Researcher: The target is a DNA-binding transcriptional regulator of the MerR family from Eubacteriales, possibly just one domain of it.

Target sequence: MKQYSIRVISEITQFPASTLRYYEKLGLLKGVERDKNGLRIYNEVHLQQLRSIKCFKDCGMSLGEICKFYKYENDLEGNIEEILDLILNSEKELTDRIGEMQEQLLHIQHKVRYYQGIKHAIVHHEKWGRFEDYA

Starting minibinder, 90 residues: MSKKEHAEILKKFLEDMKEAVENGKISSEELFKKLKDLGENGENIDELVRELILMAAEEEDADDALELIDMIIEELEHFIEKEEKAEKEQ

Here is the predicted structure of the unmutated complex.
């Protein structure tokens, strides 16, 4: 199984090395071994765990929610409702953020049209309109 | 005082402490002392957050402690936002 130093896995996952040590202390990373010099050795299982954590984080889950998710997954049948509650809430929060980003995109697209209109007017020796005229 | 208000106060305290360390207004030694006191004696602190504070207090490198403080601030921000949504939906 391929092995990674803390520096290499930090670069691959984009988590700071200190964050990786804290995840180990919190129990989110299990089975981190040490080499003959006492340095941490990570493997493909840890890489997959970190990618999963990053996915949840990017979806808006807090550290506490991520910890709960993995605790619940130890007994899927007993905790399926708690897992669904976490994932459904994450879906809702992500959907809300997508809507906010779409509004931001509409605003910048309006600015693009405005400044394109100004450029056109300058080239043709014309006056340009108001911002609202380029909606 | 509500849980949201306690979280806001804690977040502000941690932000101010981080800024003071970064600007040289308090030393690393003062940082660790304040974190230890907060983690051991702070009231109305969530269990995960308290554990993170105590972990930060046990760091030897101030930069590592500040990174963990950032994680704590992020956790508090998420909690505050969740409480604000709940208030608006009432």
């Amino acid at each position: 199984m391929k092995q990674y130093s803390i520096r290499v896995i930090s670069e691959i996952t984009q988590f700071p090395a200190s964050t990786l040590r804290y995840y180990e202390k919190l129990g989110l990373l299990k089975g981190v071994e040490r080499d003959k010099n006492g340095l941490r050795i990570y493997n493909e299982v840890h890489l997959q765990q970190l990618r999963s954590i990053k996915c949840f984080k990017d979806c808006g889950m807090s550290l506490g929610e991520i910890c709960k998710f993995y605790k619940y997954e130890n007994d899927l049948e007993g905790n399926i409702e708690e897992i669904l509650d976490l994932i459904l809430n994450s879906e809702k929060e992500l959907t809300d953020r997508i809507g906010e980003m779409q509004e931001q995109l509409l605003h910048i697209q309006h600015k693009v049209r405005y400044y394109q209109g100004i450029k056109h007017a300058i080239v043709h020796h014309e006056k340009w309109g108001r911002f609202e005229d380029y909606a | 005082m509500s849980k949201k208000e306690h979280a806001e106060i804690l977040k502000k305290f941690l932000e101010d402490m981080k800024e003071a360390v970064e600007n040289g207004k308090i030393s690393s030694e003062e940082l660790f002392k304040k974190l230890k006191d907060l983690g051991e004696n702070g009231e109305n602190i969530d269990e995960l957050v308290r554990e993170l504070i105590l972990m930060a207090a046990e760091e030897e490198d101030a930069d590592d402690a500040l990174e963990l403080i950032d994680m704590i601030i992020e956790e508090l921000e998420h909690f505050i936002e969740k409480e604000e949504k709940a208030e608006k939906e009432q």

Where is the site?

Modeller: It includes a helical stretch of the target bearing Ser18, Thr19, Arg21, Tyr22, Lys25 and Leu26, and a second patch from Lys57 to Glu65. The binder faces it with helices 3 and 4 and the loop between them. All structures and binding effects here are computed rather than measured.

Researcher: Each variant is compared with its parent, the best design so far. Assuming Glu67→His were built in helix 4, would it beat the starting design?

Modeller: Probably not; they're predicted to be even. Glu67 rests against target Ser18, while histidine only grazes it and adds nothing new.

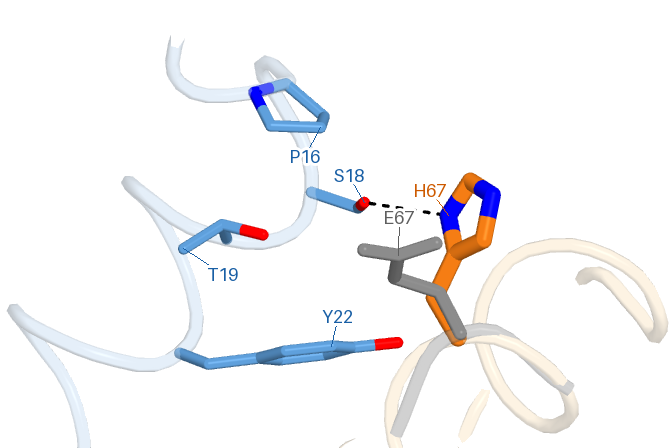
Glu67→His near target Pro16, Ser18, Thr19 and Tyr22, with the old side chain gray, the new one orange and the target's residues blue. Each close-up shows one of several predicted models, with close polar atoms joined by dashes; only those that persist from model to model count as bonds in the text.

Researcher: Up, down or flat: how does Glu51→Arg + Glu67→Gln + His78→Leu affect binding?

Modeller: Flat, by prediction. Arg51, in helix 3, hydrogen-bonds to the backbone of target Lys25, and Gln67 bonds to target Ser18. Leu78, in helix 4, cannot make histidine's bond to the target's Gly60 backbone, though binder Lys82 picks it up. The new bonds bring no net advantage.

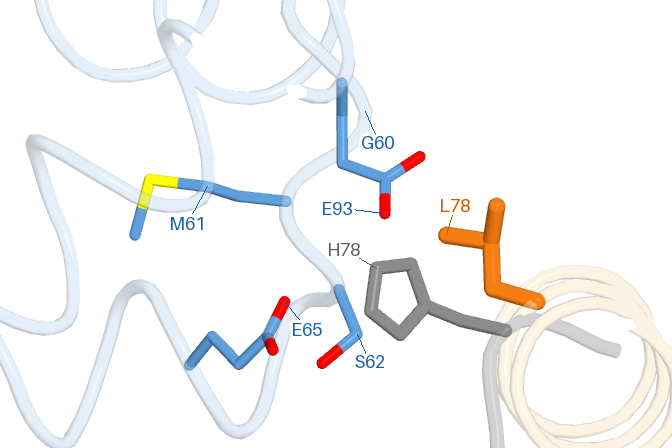
His78→Leu beside target Gly60, Ser62 and Glu65.

Researcher: Does His78→Lys sacrifice binding strength?

Modeller: Yes, predicted strength falls. Lysine still lies against target Ser62, but the Gly60 bond disappears. This time no other residue supplies it, which may explain the drop.

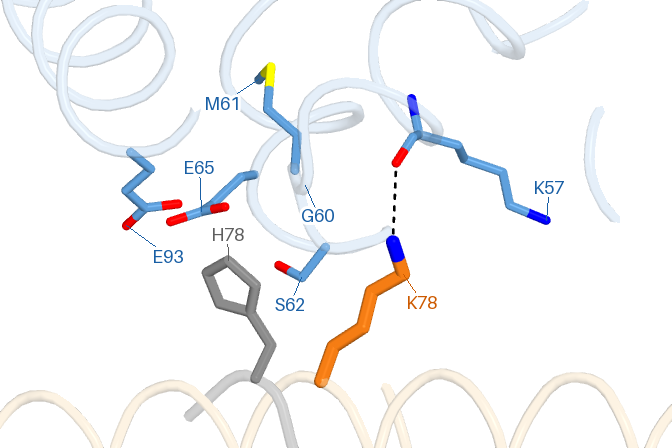
His78→Lys beside target Gly60, Ser62 and Glu65.

Researcher: Would Asp64→Val, early in helix 4, outdo the parent?

Modeller: Probably not; it's expected to fall short. Asp64 forms a salt bridge with target Arg21, touches Ser18 and makes a backbone hydrogen bond with Tyr22. Valine merely leans on Tyr22, and a greasy contact seems poor compensation for the charge pair.

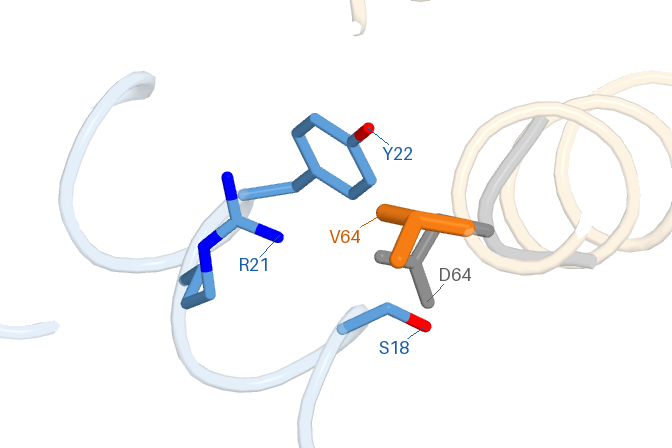
Asp64→Val with target Ser18, Arg21 and Tyr22.

Researcher: Which way does Glu51→Met + Glu59→Asp + Leu68→Gln move binding?

Modeller: Neither way, in the prediction. Met51 brushes target Leu26 as glutamate does. The shorter Asp59, in the loop, keeps its hydrogen bond to target Tyr22 but stops packing against it. Gln68, in helix 4, retains leucine's contact with that ring and adds bonds to target Ser18 and Thr19. Gains and losses may cancel.

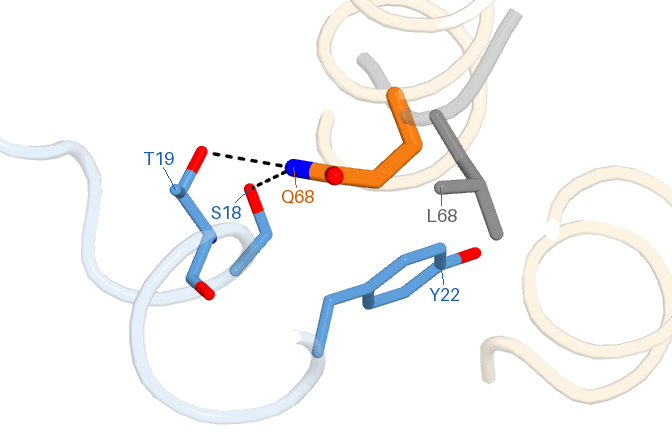
Leu68→Gln with target Ser18, Thr19 and Tyr22.

Researcher: Does Met71→Phe, in helix 4, cost binding strength?

Modeller: Yes, it's predicted to. Met71 sits against target Tyr22, and with phenylalanine no reliable bound arrangement emerges. Perhaps a rigid ring suits this spot less well than a flexible chain.

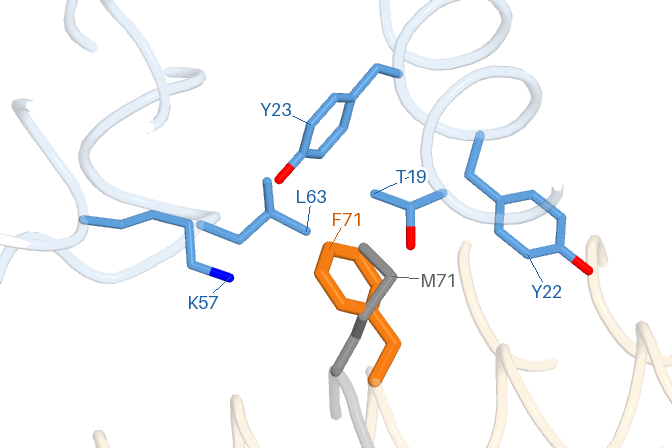
Met71→Phe near target Thr19, Tyr22, Tyr23 and Leu63.

Researcher: If Phe32→Ala + Gly39→Ala + Glu67→His were built, would it beat the parent?

Modeller: Most likely, yes, and this predicted gain makes it the new parent. His67 now nestles against target Pro16, Ser18 and Tyr22 and hydrogen-bonds to Ser18 and Thr19, although binder Glu59 stops packing on Tyr22. Positions 32 and 39, in helix 2, have no lasting target contact before or after. Since histidine alone gives no gain, the alanines may alter how the helices settle, but their separate roles are unknown.

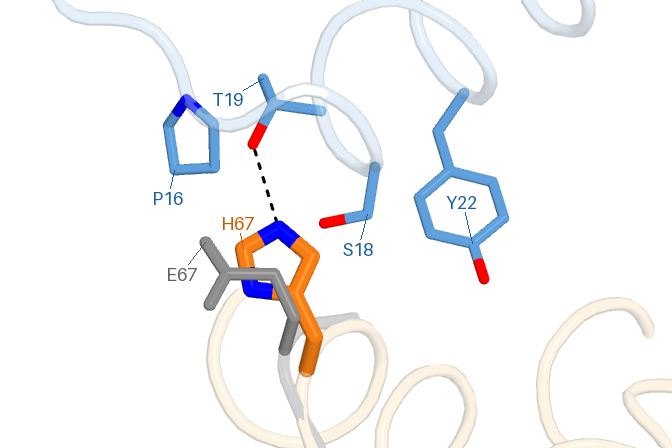
Glu67→His with target Pro16, Ser18, Thr19 and Tyr22.

Researcher: Up, down or flat for Met55→Gln + Glu75→Gln + Lys82→Thr?

Modeller: Sharply down, in the prediction, with no dependable placement on the target. In the parent, Met55 of helix 3 covers target Lys25 and Leu26, Glu75 of helix 4 bonds to the backbone of target Leu63 and Gly64, and Lys82 pairs with target Glu65. A hydrophobic contact and two charges change together, so blame can't be assigned.

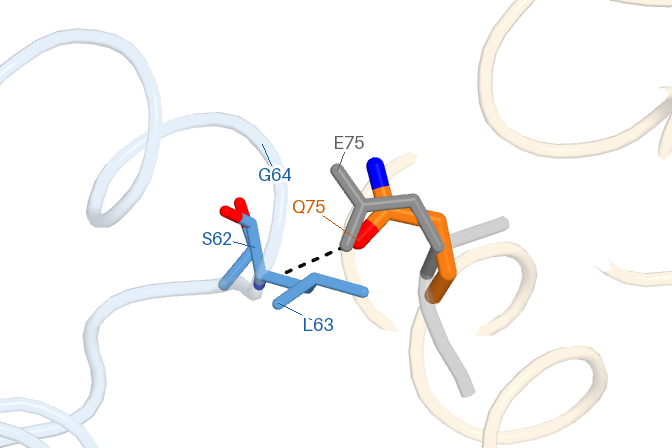
Glu75→Gln near target Ser62, Leu63 and Gly64.

Researcher: Is strength sacrificed by Leu68→Ala + Glu74→Met + Glu75→Asp?

Modeller: Yes, a large predicted loss, and the binding arrangement is again uncertain. Alanine trims the side chain lying on target Tyr22, methionine cannot keep Glu74's salt bridge to target Lys57, and aspartate may be too short to reach the backbone that Glu75 holds. None is tested separately.

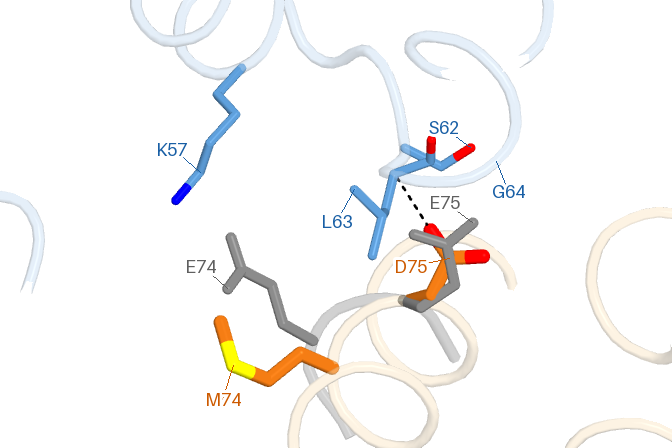
Glu75→Asp and Glu74→Met near target Lys57, Ser62, Leu63 and Gly64.

Researcher: Would Met71→Phe beat the current parent, which carries His67?

Modeller: Probably not; it's predicted to fall far short. The ring touches target Thr19 and Leu63 as well as Tyr22, but binder His67 loses a hydrogen bond to Thr19. The added bulk may disturb its neighbour, so wider contact need not mean better fit.

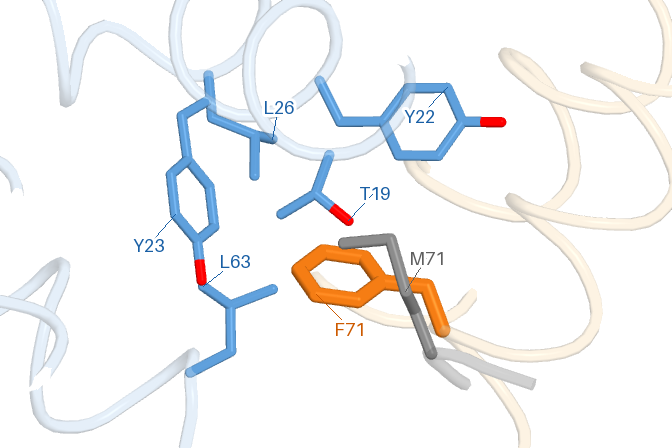
Met71→Phe among target Thr19, Tyr22, Tyr23, Leu26 and Leu63.

Researcher: How does Leu68→Gly affect binding: up, down or flat?

Modeller: Strongly up, by prediction, and it becomes the parent. Glycine hardly touches target Tyr22, where leucine packs, yet binder Met55 and Glu59 now close on that ring and binder Leu52 meets target Leu63. Glycine usually destabilizes helices, but here removing the side chain may let its neighbours fit better. Alanine's effect here is obscured by its two companion replacements.

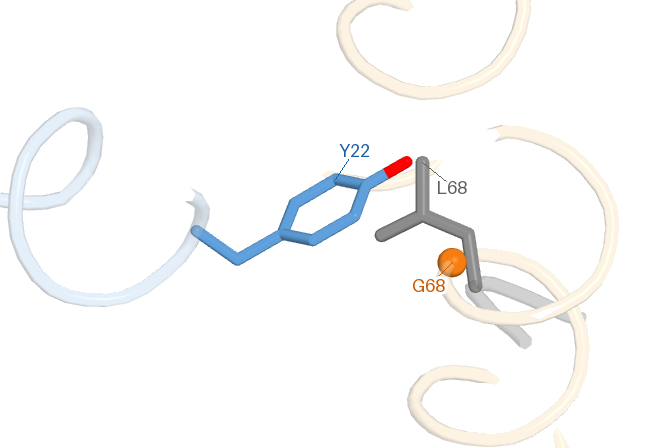
Leu68→Gly beside target Tyr22.

Researcher: Does His78→Lys sacrifice strength in this parent?

Modeller: No, predicted strength is preserved. Both side chains rest on target Ser62, though binder Leu52 loses contact with target Leu63. Here His78 has no Gly60 bond to give up, which could explain the difference from before.

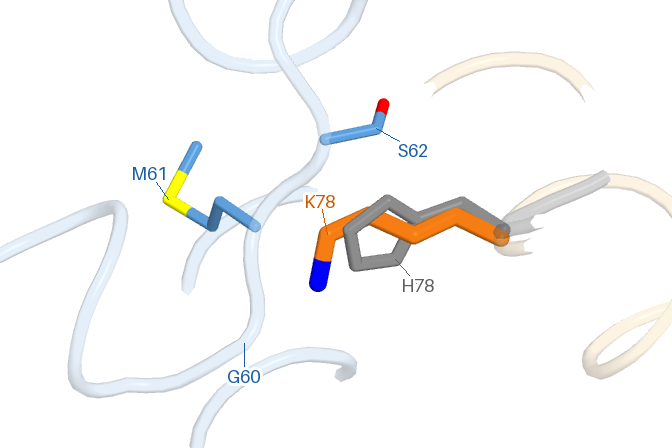
His78→Lys with target Gly60, Met61 and Ser62.

Researcher: Assuming Ala7→Leu + Leu31→Glu + His78→Lys were built, would it bind better?

Modeller: Probably not; the prediction is about even. Positions 7 and 31, in helices 1 and 2, make no persistent target contact. Lys78 does bond to the target's Gly60 backbone, but binder Leu52 and Glu59 stop packing against target Leu63 and Tyr22 respectively, perhaps offsetting it.

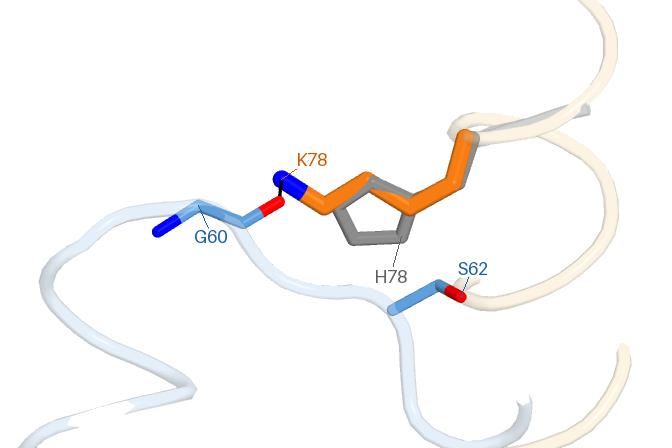
His78→Lys with target Gly60 and Ser62.

Researcher: Up, down or flat for Glu51→Trp?

Modeller: Predicted down. Glu51 now lies against target Leu26, whereas tryptophan finds no stable contact, and binder His67 loses its bond to the target's Thr19 backbone. Arginine and methionine appear tolerated in earlier combinations, so the broad, rigid ring may be the problem.

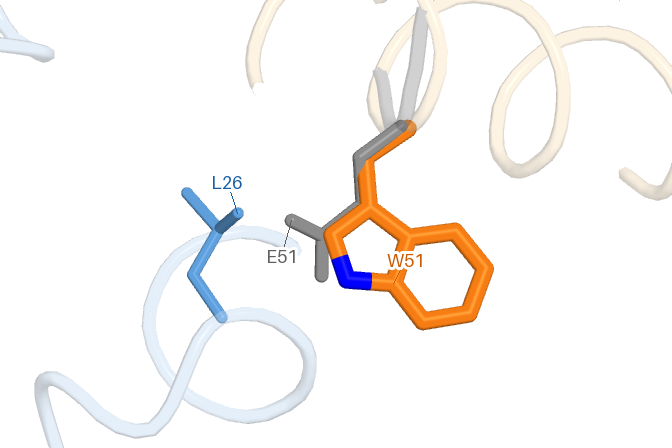
Glu51→Trp near target Leu26.

Researcher: Does Asp64→Glu + Met71→Gln + Glu74→Lys give up strength?

Modeller: Yes, heavily in the prediction, and no convincing complex forms. Glu64 lengthens the acid paired with target Arg21, Gln71 puts a polar group where methionine meets target Tyr22 and Tyr23, and Lys74 sets a positive charge opposite target Lys57. Repulsion is plausible, but any of them could contribute.

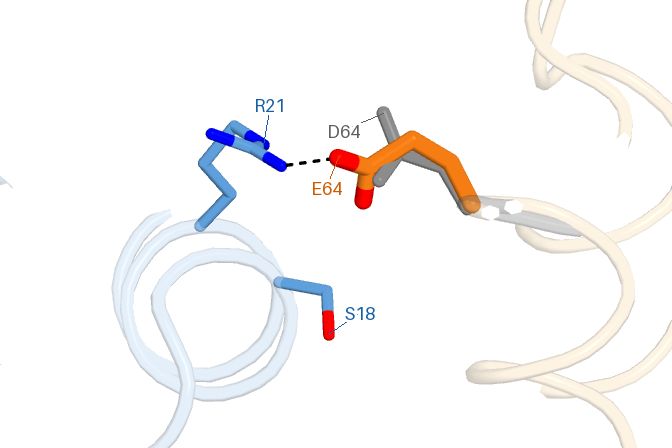
Asp64→Glu near target Ser18 and Arg21.

Researcher: Would Glu59→Asp + Asp64→Glu + Lys82→Ile beat the parent?

Modeller: Probably not; it's expected to bind less well. Asp59 keeps a salt bridge to target Lys25, trading packing on Tyr22 for a hydrogen bond, and Glu64 keeps aspartate's links to target Ser18, Arg21 and Tyr22. Ile82 loses the salt bridge to target Glu65. That is the most visible loss, though it isn't isolated.

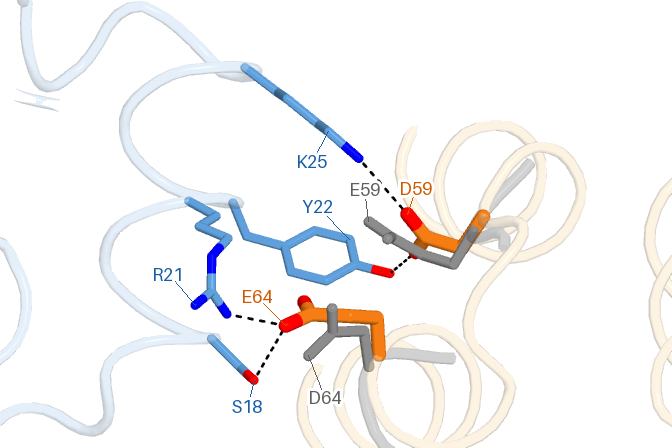
Asp64→Glu and Glu59→Asp with target Ser18, Arg21, Tyr22 and Lys25.

Researcher: Which design is best overall?

Modeller: The one carrying Phe32→Ala + Gly39→Ala + Glu67→His + Leu68→Gly. It is predicted to bind far better than the start, with a confidently modelled interface.

Its sequence: MSKKEHAEILKKFLEDMKEAVENGKISSEELAKKLKDLAENGENIDELVRELILMAAEEEDADDALHGIDMIIEELEHFIEKEEKAEKEQ

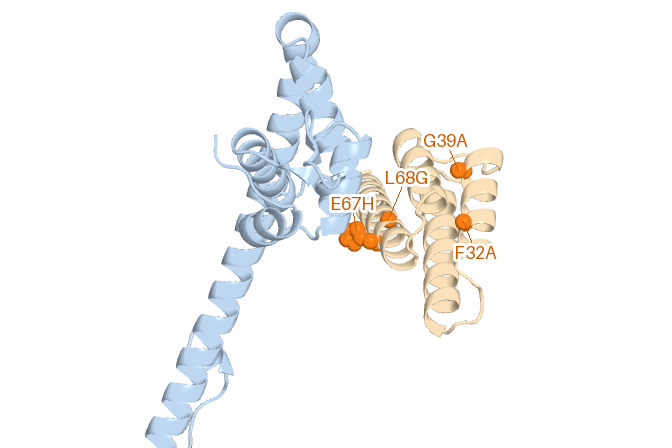
The whole final complex, with the target pale blue, the binder pale orange and the side chains that differ from the start as orange spheres.

Researcher: What does this target want from a binder?

Modeller: The predictions favor a close fit around target Tyr22, with flexible methionines at binder positions 55 and 71, Glu59 alongside and glycine leaving room at 68. Binder Leu48 and Leu52 cover target Leu63, with Leu52 also reaching Leu26. His67 bonds to target Thr19, but its advantage appears only alongside the helix 2 alanines.

Around that core, they favor complementary charges: binder Asp64 with target Arg21, Glu59 with Lys25, Glu74 with Lys57, Lys82 with Glu65 and Lys85 with Asp96. Binder Glu75 holds the target backbone at Leu63 and Gly64. Of these, only Asp64 is replaced on its own, so the others are less firmly established.

Position 78 accepts lysine in the later parent. The predictions disfavor phenylalanine at 71, tryptophan at 51, valine at 64, and combinations that strip away the charged contacts.